The target is a lasso peptide biosynthesis protein from Falsiroseomonas.

Target sequence: MILAQARRFLETVWPEWHAERGRPLPAIPSTGTCGRSACFLQRVLAEAGQEARIRHGWFLAPGRPPARHAWVESTGLILDLTADQFGAPPLLGCPAPDARYRPGTDTADPSFQAARAVAVAAIWPRWQAATFLQSGGHPPG

Starting binder sequence: MVKATNKAEALIEMKELVKEIVSTYPVGSQKWVDLFIELYEDAEELGFSVSEDDDGNIEEARRFLSYIFG

Modelled complex:
């Protein structure tokens, strides 16, 4: 259930990320957070010993133009904690390929990748503390 | 798809291309999807922000998308 834990944790983080940008909280709090959220999930999985990569491309929803999107792929699965910004379920785990996800070229701008890593590093001790409390006082591994 | 090489001309051209795509192809058809993706990739190569999910670019992307679709 690490995906559900990660989603619930991110729900506590998203208001802070929107406030950092000087914005009111959107009606759907995951809106505009997919890059940072994918970066966070990738690290959660990697620290748990699970290979994961961030994919960039397009999310395809009925009646909407394609939307630039970032998600995680791991062990043949698409893992996405922010697709509810597009009207999809808030927690998606499905086999790759999936008709909603069109892979594209990765963003080449290293400054976006660095900013995402900094944002994830800033919340990481809170994640560790949250998982420690949930495990009954045993450090997550 | 986008022929202009400067951003001001390209922006005008892209707005016209969006009108053509919307008027020509059914919403969600394969061609409609492919043409929008091609347009967005050309925009990215010209330096436009098309991602509402990137740090520091959300407002820029929203203004761009609002312009070409509006």

All structures and outcomes here are computed predictions of the binding interface, not measurements.

## Variant 1: Y40L

Y40, in the binder's second helix, rests against the target's W58 and P66. The binder with Y40L should bind far more avidly than the starting design. L40 keeps the contact with W58, though not with P66. A compact hydrophobic side chain probably fits beside the tryptophan more easily than a bulky phenol. This becomes the running best.

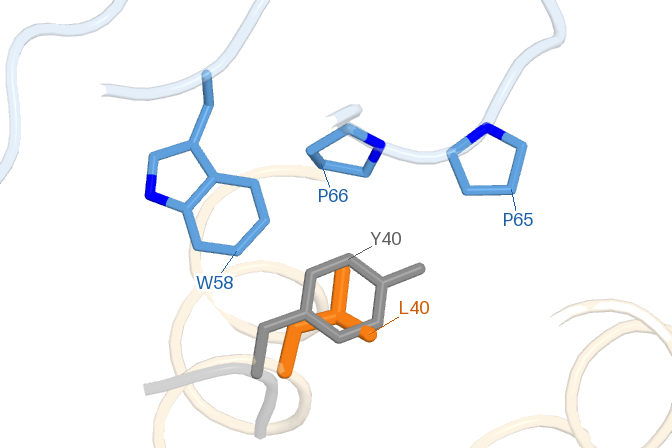
Y40L near the target's W58, P65 and P66, with the old side chain gray, the new one orange and target residues blue. Throughout, dashed lines are the polar contacts of just the one model drawn; some don't hold up in repeat predictions, and the text doesn't count them.

## Variant 2: Q30E and L65Y

Neither Q30, in helix 2, nor L65, in helix 3, has a steady hold on the target. Changed together, they give a predicted tighter binder than the running best. E30 still makes no lasting contact, while Y65 lies against the target's P65 and hydrogen-bonds to the backbone of P66. The binder's L40, E41 and E44 also gain contacts with P66 or W58. Aromatic rings pack well on proline, so Y65 is the likelier contributor, though this pair cannot show it. Both changes carry forward.

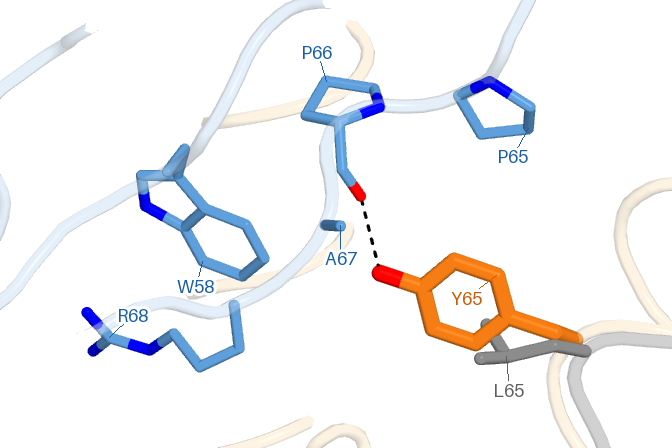
L65Y beside the target's P65, P66 and A67.

## Variant 3: D54T

The binder's loop residue D54 touches the target's T33 and hydrogen-bonds through its backbone to R21 and G32. D54T yields a binder predicted to match the running best. Threonine keeps both backbone bonds and adds bonds to R23 and G32, while the binder's D53 loses two of its own. These shifts may cancel, and D54 stays.

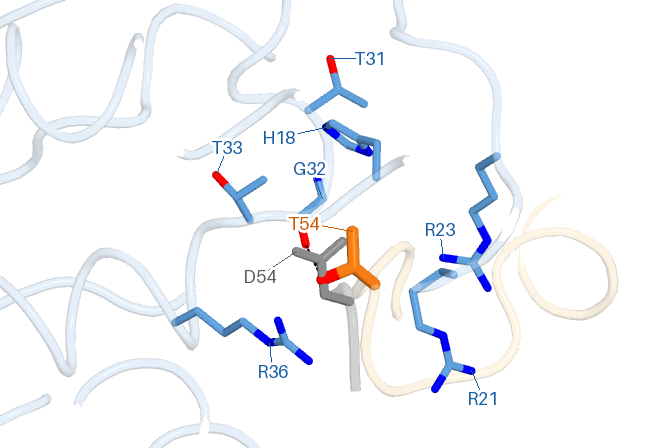
D54T among the target's R21, R23, G32 and T33.

## Variant 4: V33I and I58L

V33, in helix 2, contacts the target's L60, and I58, in helix 3, contacts its R23. With V33I and I58L, the binder should hold on about as avidly as the running best. Each new side chain keeps the same partner, as suits such conservative hydrophobic swaps. Neither is kept.

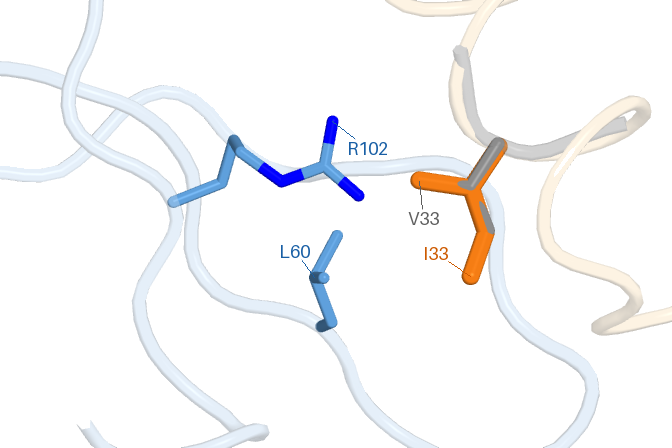
V33I with the target's L60 and R102.

## Variant 5: E44S

E44, in helix 2, lies against the target's W58 and forms a salt bridge with R68. E44S makes a looser predicted binder than the running best. Serine loses both contacts, presumably because it lacks glutamate's reach and negative charge. E44 stays.

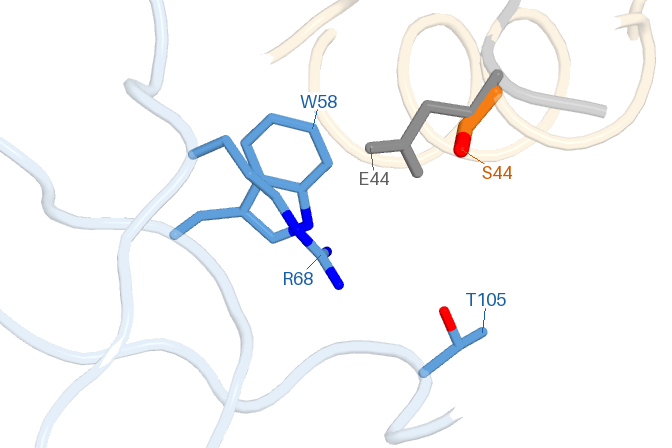
E44S near the target's W58 and R68.

## Variant 6: W32D and E41F

In helix 2, W32 leans on the target's R64, while E41 touches and hydrogen-bonds to W58. W32D and E41F together yield a far weaker predicted binder. The model cannot place it on the target with confidence, so its contacts are unknown. Losing either the large ring or the hydrogen bond could be responsible, and both changes are dropped.

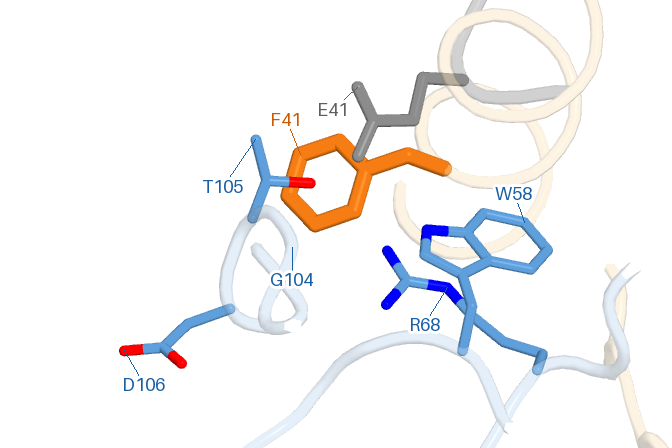
E41F near the target's W58 and R68, with the variant overlaid on the earlier pose.

## Variant 7: S51G and F69H

The binder's loop residue S51 sits against the target's R68, and F69, in helix 3, against P65. With S51G and F69H, it should bind less avidly than the running best. Both new residues merely graze those partners. Glycine has no side chain to offer and histidine is smaller and more polar than phenylalanine, so either could explain the loss. Neither is kept.

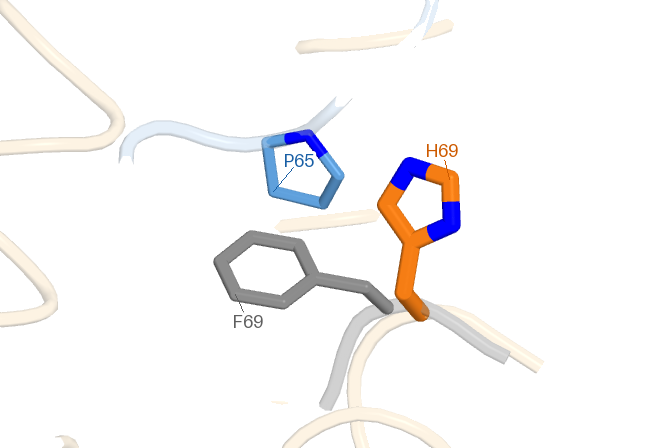
F69H beside the target's P65.

## Variant 8: L40Y and E44R

L40 now contacts the target's W58 and P66, while E44 contacts W58 and pairs with R68. The variant with L40Y and E44R is predicted to be much looser than the running best. Y40 trades P66 for R68. R44 finds a salt bridge with the target's D106, but brings its positive charge close to R68. Repulsion probably adds to the cost of restoring a tyrosine that already fared poorly. Both changes are dropped.

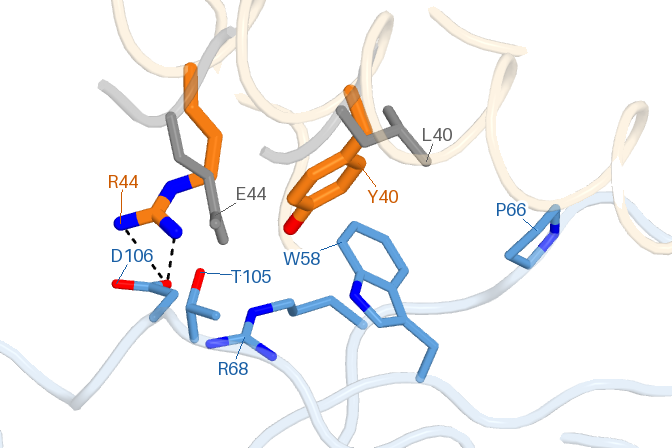
L40Y and E44R among the target's W58, P66, R68 and D106.

## Variant 9: D53T and I58E

The binder's loop residue D53 hydrogen-bonds to the backbone of the target's C34 and G35 and forms a salt bridge with R116, while I58 rests on R23. D53T and I58E yield a looser predicted binder. T53 only touches C34, and E58 pairs with R23. That new salt bridge may not repay the loss of an aspartate well suited to both a helix's starting backbone and an arginine. Neither change is kept.

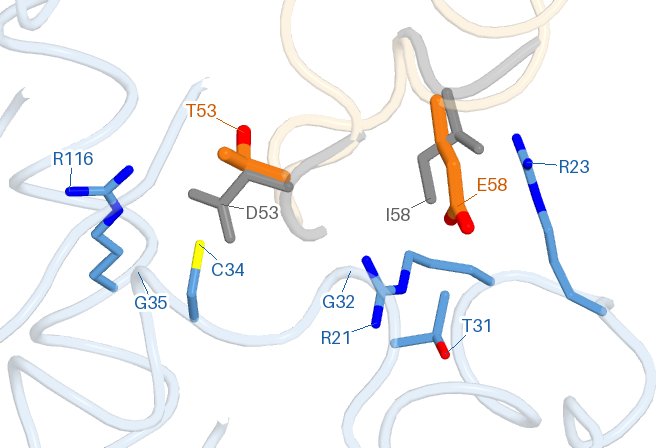
D53T and I58E with the target's R23, C34, G35 and R116.

## Variant 10: S51H

S51 contacts the target's R68. The binder with S51H should bind about as avidly as the running best. Histidine keeps R68 and reaches C34, but the binder's D53 loses its bonds to the target backbone. There seems to be room for a ring without any net benefit, and S51 stays.

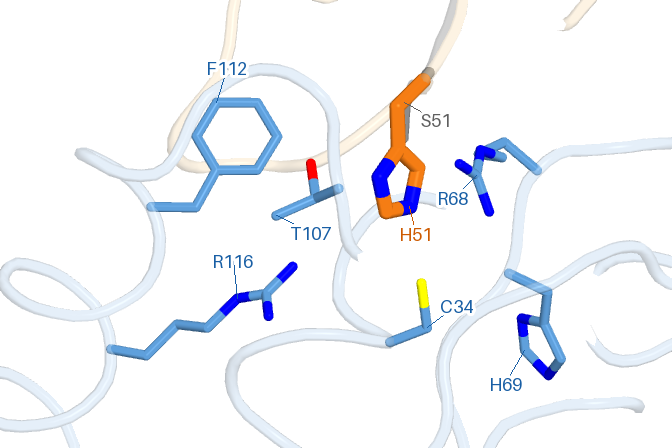
S51H near the target's C34 and R68.

## Variant 11: L40M and D53I

L40 sits on the target's W58 and P66, and D53 engages C34, G35 and R116. L40M with D53I gives a far looser predicted binder, in a different pose. M40 retains only W58, and I53 has no steady partner. Isoleucine cannot replace aspartate's polar bonds, which may unseat the loop, though the methionine could share the blame. Both are dropped.

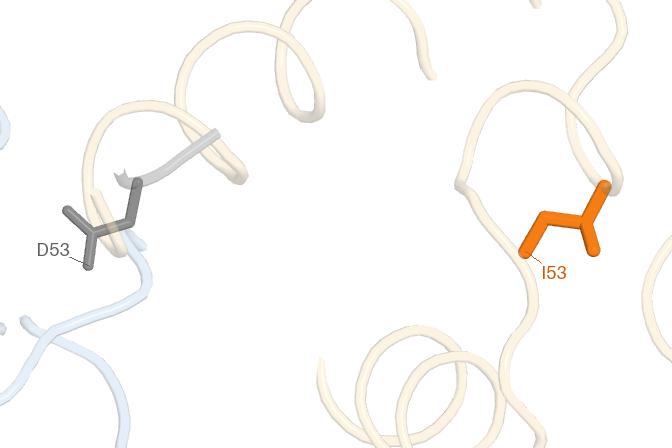
D53I, with the old binder overlaid on the new pose and no target residue near enough to draw.

## Variant 12: A4S and E52I

Both positions lie in binder loops: A4 has no steady target contact, and E52 only brushes the target's T31 and G32. A4S and E52I yield a much weaker predicted binder. S4 remains unengaged, while I52 meets the target's P65 and the binder's Y65 loses it. This suggests that the binder sits differently, although the old contacts do not explain why. Neither change is kept.

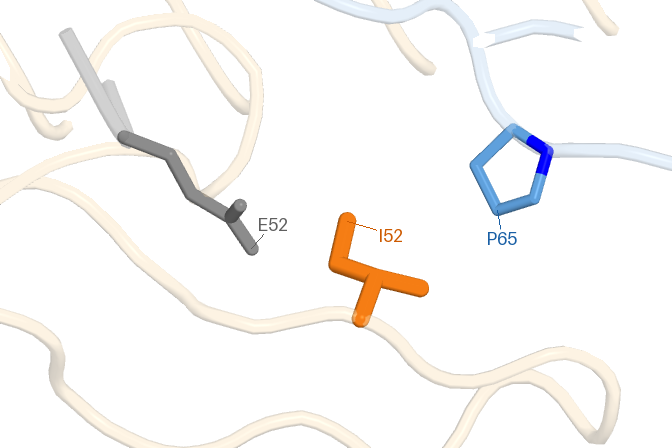
E52I near the target's P65, with the old binder overlaid on the new pose.

## Variant 13: I58W

The binder's I58 rests on the target's R23. With I58W, it should bind about as avidly as the running best. The tryptophan spreads over the target's H18, R23, T31 and G32, but the binder's D54 loses its hold on R21, G32 and T33. The extra packing seems to come at the loop's expense, and I58 stays.

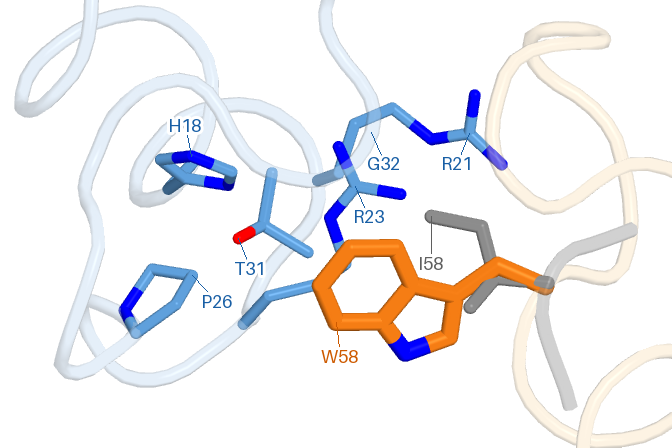
I58W against the target's H18, R23, T31 and G32.

## Variant 14: I37W and E44V

I37, in helix 2, nestles among the target's W58, P66 and R102, while E44 contacts W58 and R68. The variant with I37W and E44V is predicted to be far looser, with no reliable placement on the target. Tryptophan may be too large for the site, and valine cannot form a salt bridge, but neither explanation can be checked. Both changes are dropped.

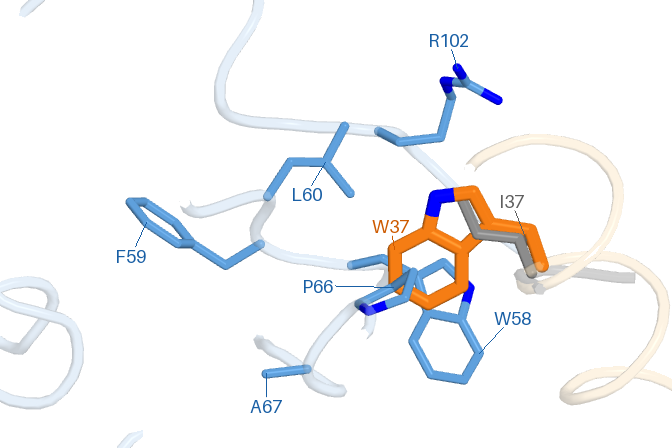
I37W among the target's W58, P66 and R102, with the variant overlaid on the earlier pose.

## Variant 15: I58L

I58, which touches the target's R23, now changes to leucine alone. I58L yields a binder predicted to equal the running best. Leucine keeps that contact, while the binder's D54 and D55 reshuffle their arginine partners. As in variant 4, the side chain's branching seems to matter little. I58 stays.

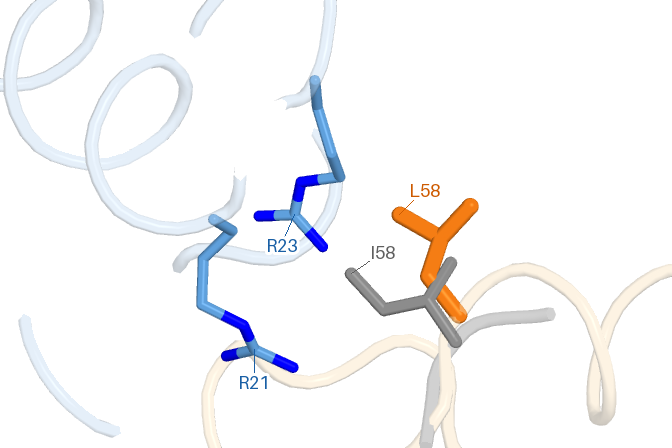
I58L beside the target's R21 and R23.

## Variant 16: D55S and I58M

The binder's loop residue D55 pairs with the target's R36 and touches F112 and A115, while I58 contacts R23. With D55S and I58M, it should bind more avidly than the running best. S55 keeps F112, and M58 reaches both R23 and T31. The binder's D54 takes over the R36 salt bridge and settles against R116. Thinning a crowded run of acidic residues may help, as may methionine's flexible reach, but their effects cannot be separated. Both carry forward.

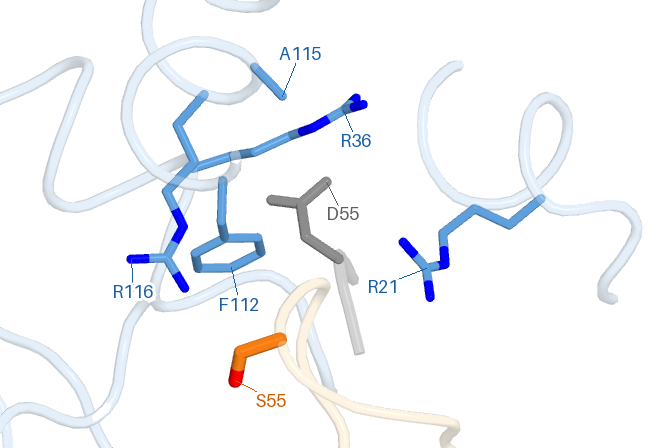
D55S near the target's R36, F112 and A115.

## Variant 17: E52F and M58I

The binder's E52 skims the target's R23, T31 and G32, while M58 lies on R23 and T31. E52F with M58I makes a much looser predicted binder than the running best. Both new residues barely reach the target, and the binder's S51 loses R68. As in variant 12, a hydrophobic residue at 52 accompanies a large loss, though again alongside another change. Neither is kept.

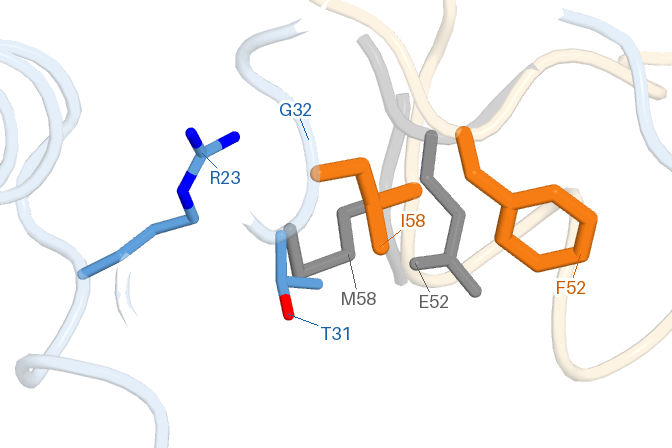
E52F and M58I near the target's R23, T31 and G32.

## Variant 18: Y65L

The binder's Y65 lies on the target's P65 and hydrogen-bonds to the backbone of P66. Y65L yields a far weaker predicted binder. Leucine makes no steady contact, and the binder's L40 and E41 lose their contact with P66 and hydrogen bond to W58, respectively. This single change supports Y65 as the source of the gain in variant 2, probably because it also helps seat helix 2. Y65 stays.

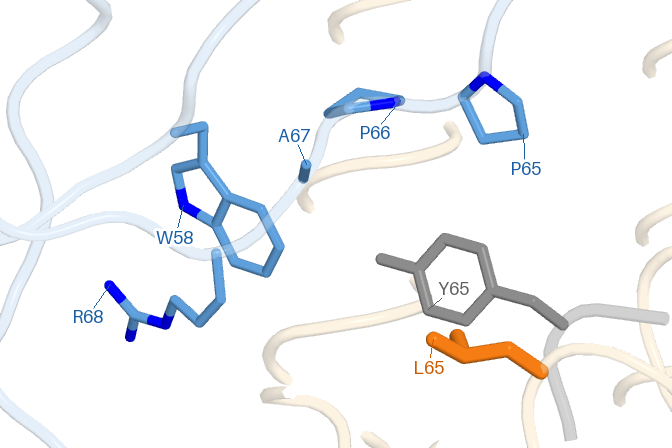
Y65L beside the target's W58, P65 and P66.

## What this target wants

The best design is variant 16, carrying Q30E, Y40L, D55S, I58M and L65Y. Its modelled interface is confident, and it is predicted to bind far better than the starting design.

Final binder sequence: MVKATNKAEALIEMKELVKEIVSTYPVGSEKWVDLFIELLEDAEELGFSVSEDDSGNMEEARRFYSYIFG

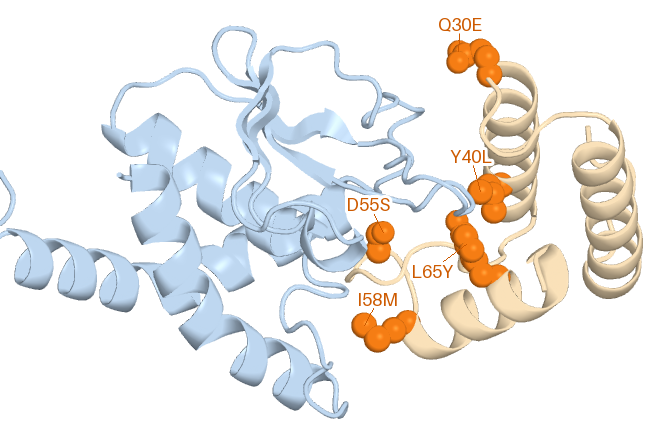
The final complex, with the target pale blue, the binder pale orange and side chains that differ from the start as orange spheres.

The predictions favor snug hydrophobic packing around the target's W58, P65 and P66. The clearest binder preferences are leucine over tyrosine at 40, and tyrosine over leucine at 65, where both ring and hydroxyl find partners. V33, F36, I37 and F69 extend this surface, and E41 hydrogen-bonds to W58.

They also favor well-placed acids facing the target's arginines. Binder E44, paired with R68, has the most direct support. D34 meets R102, D53 meets R116, and D54 meets both R36 and R116. Not every acid is needed: threonine is tolerated at 54 in an earlier design, and the best has serine at 55, together with methionine at 58. Position 58 accepts several hydrophobic shapes against R23.

The predictions argue against shortening the binder's E44 or removing Y65. From paired changes, and so less certainly, they also discourage positive charge at 44, hydrophobic residues at 52 or 53, extra bulk at 37, and replacing W32 and E41 or S51 and F69.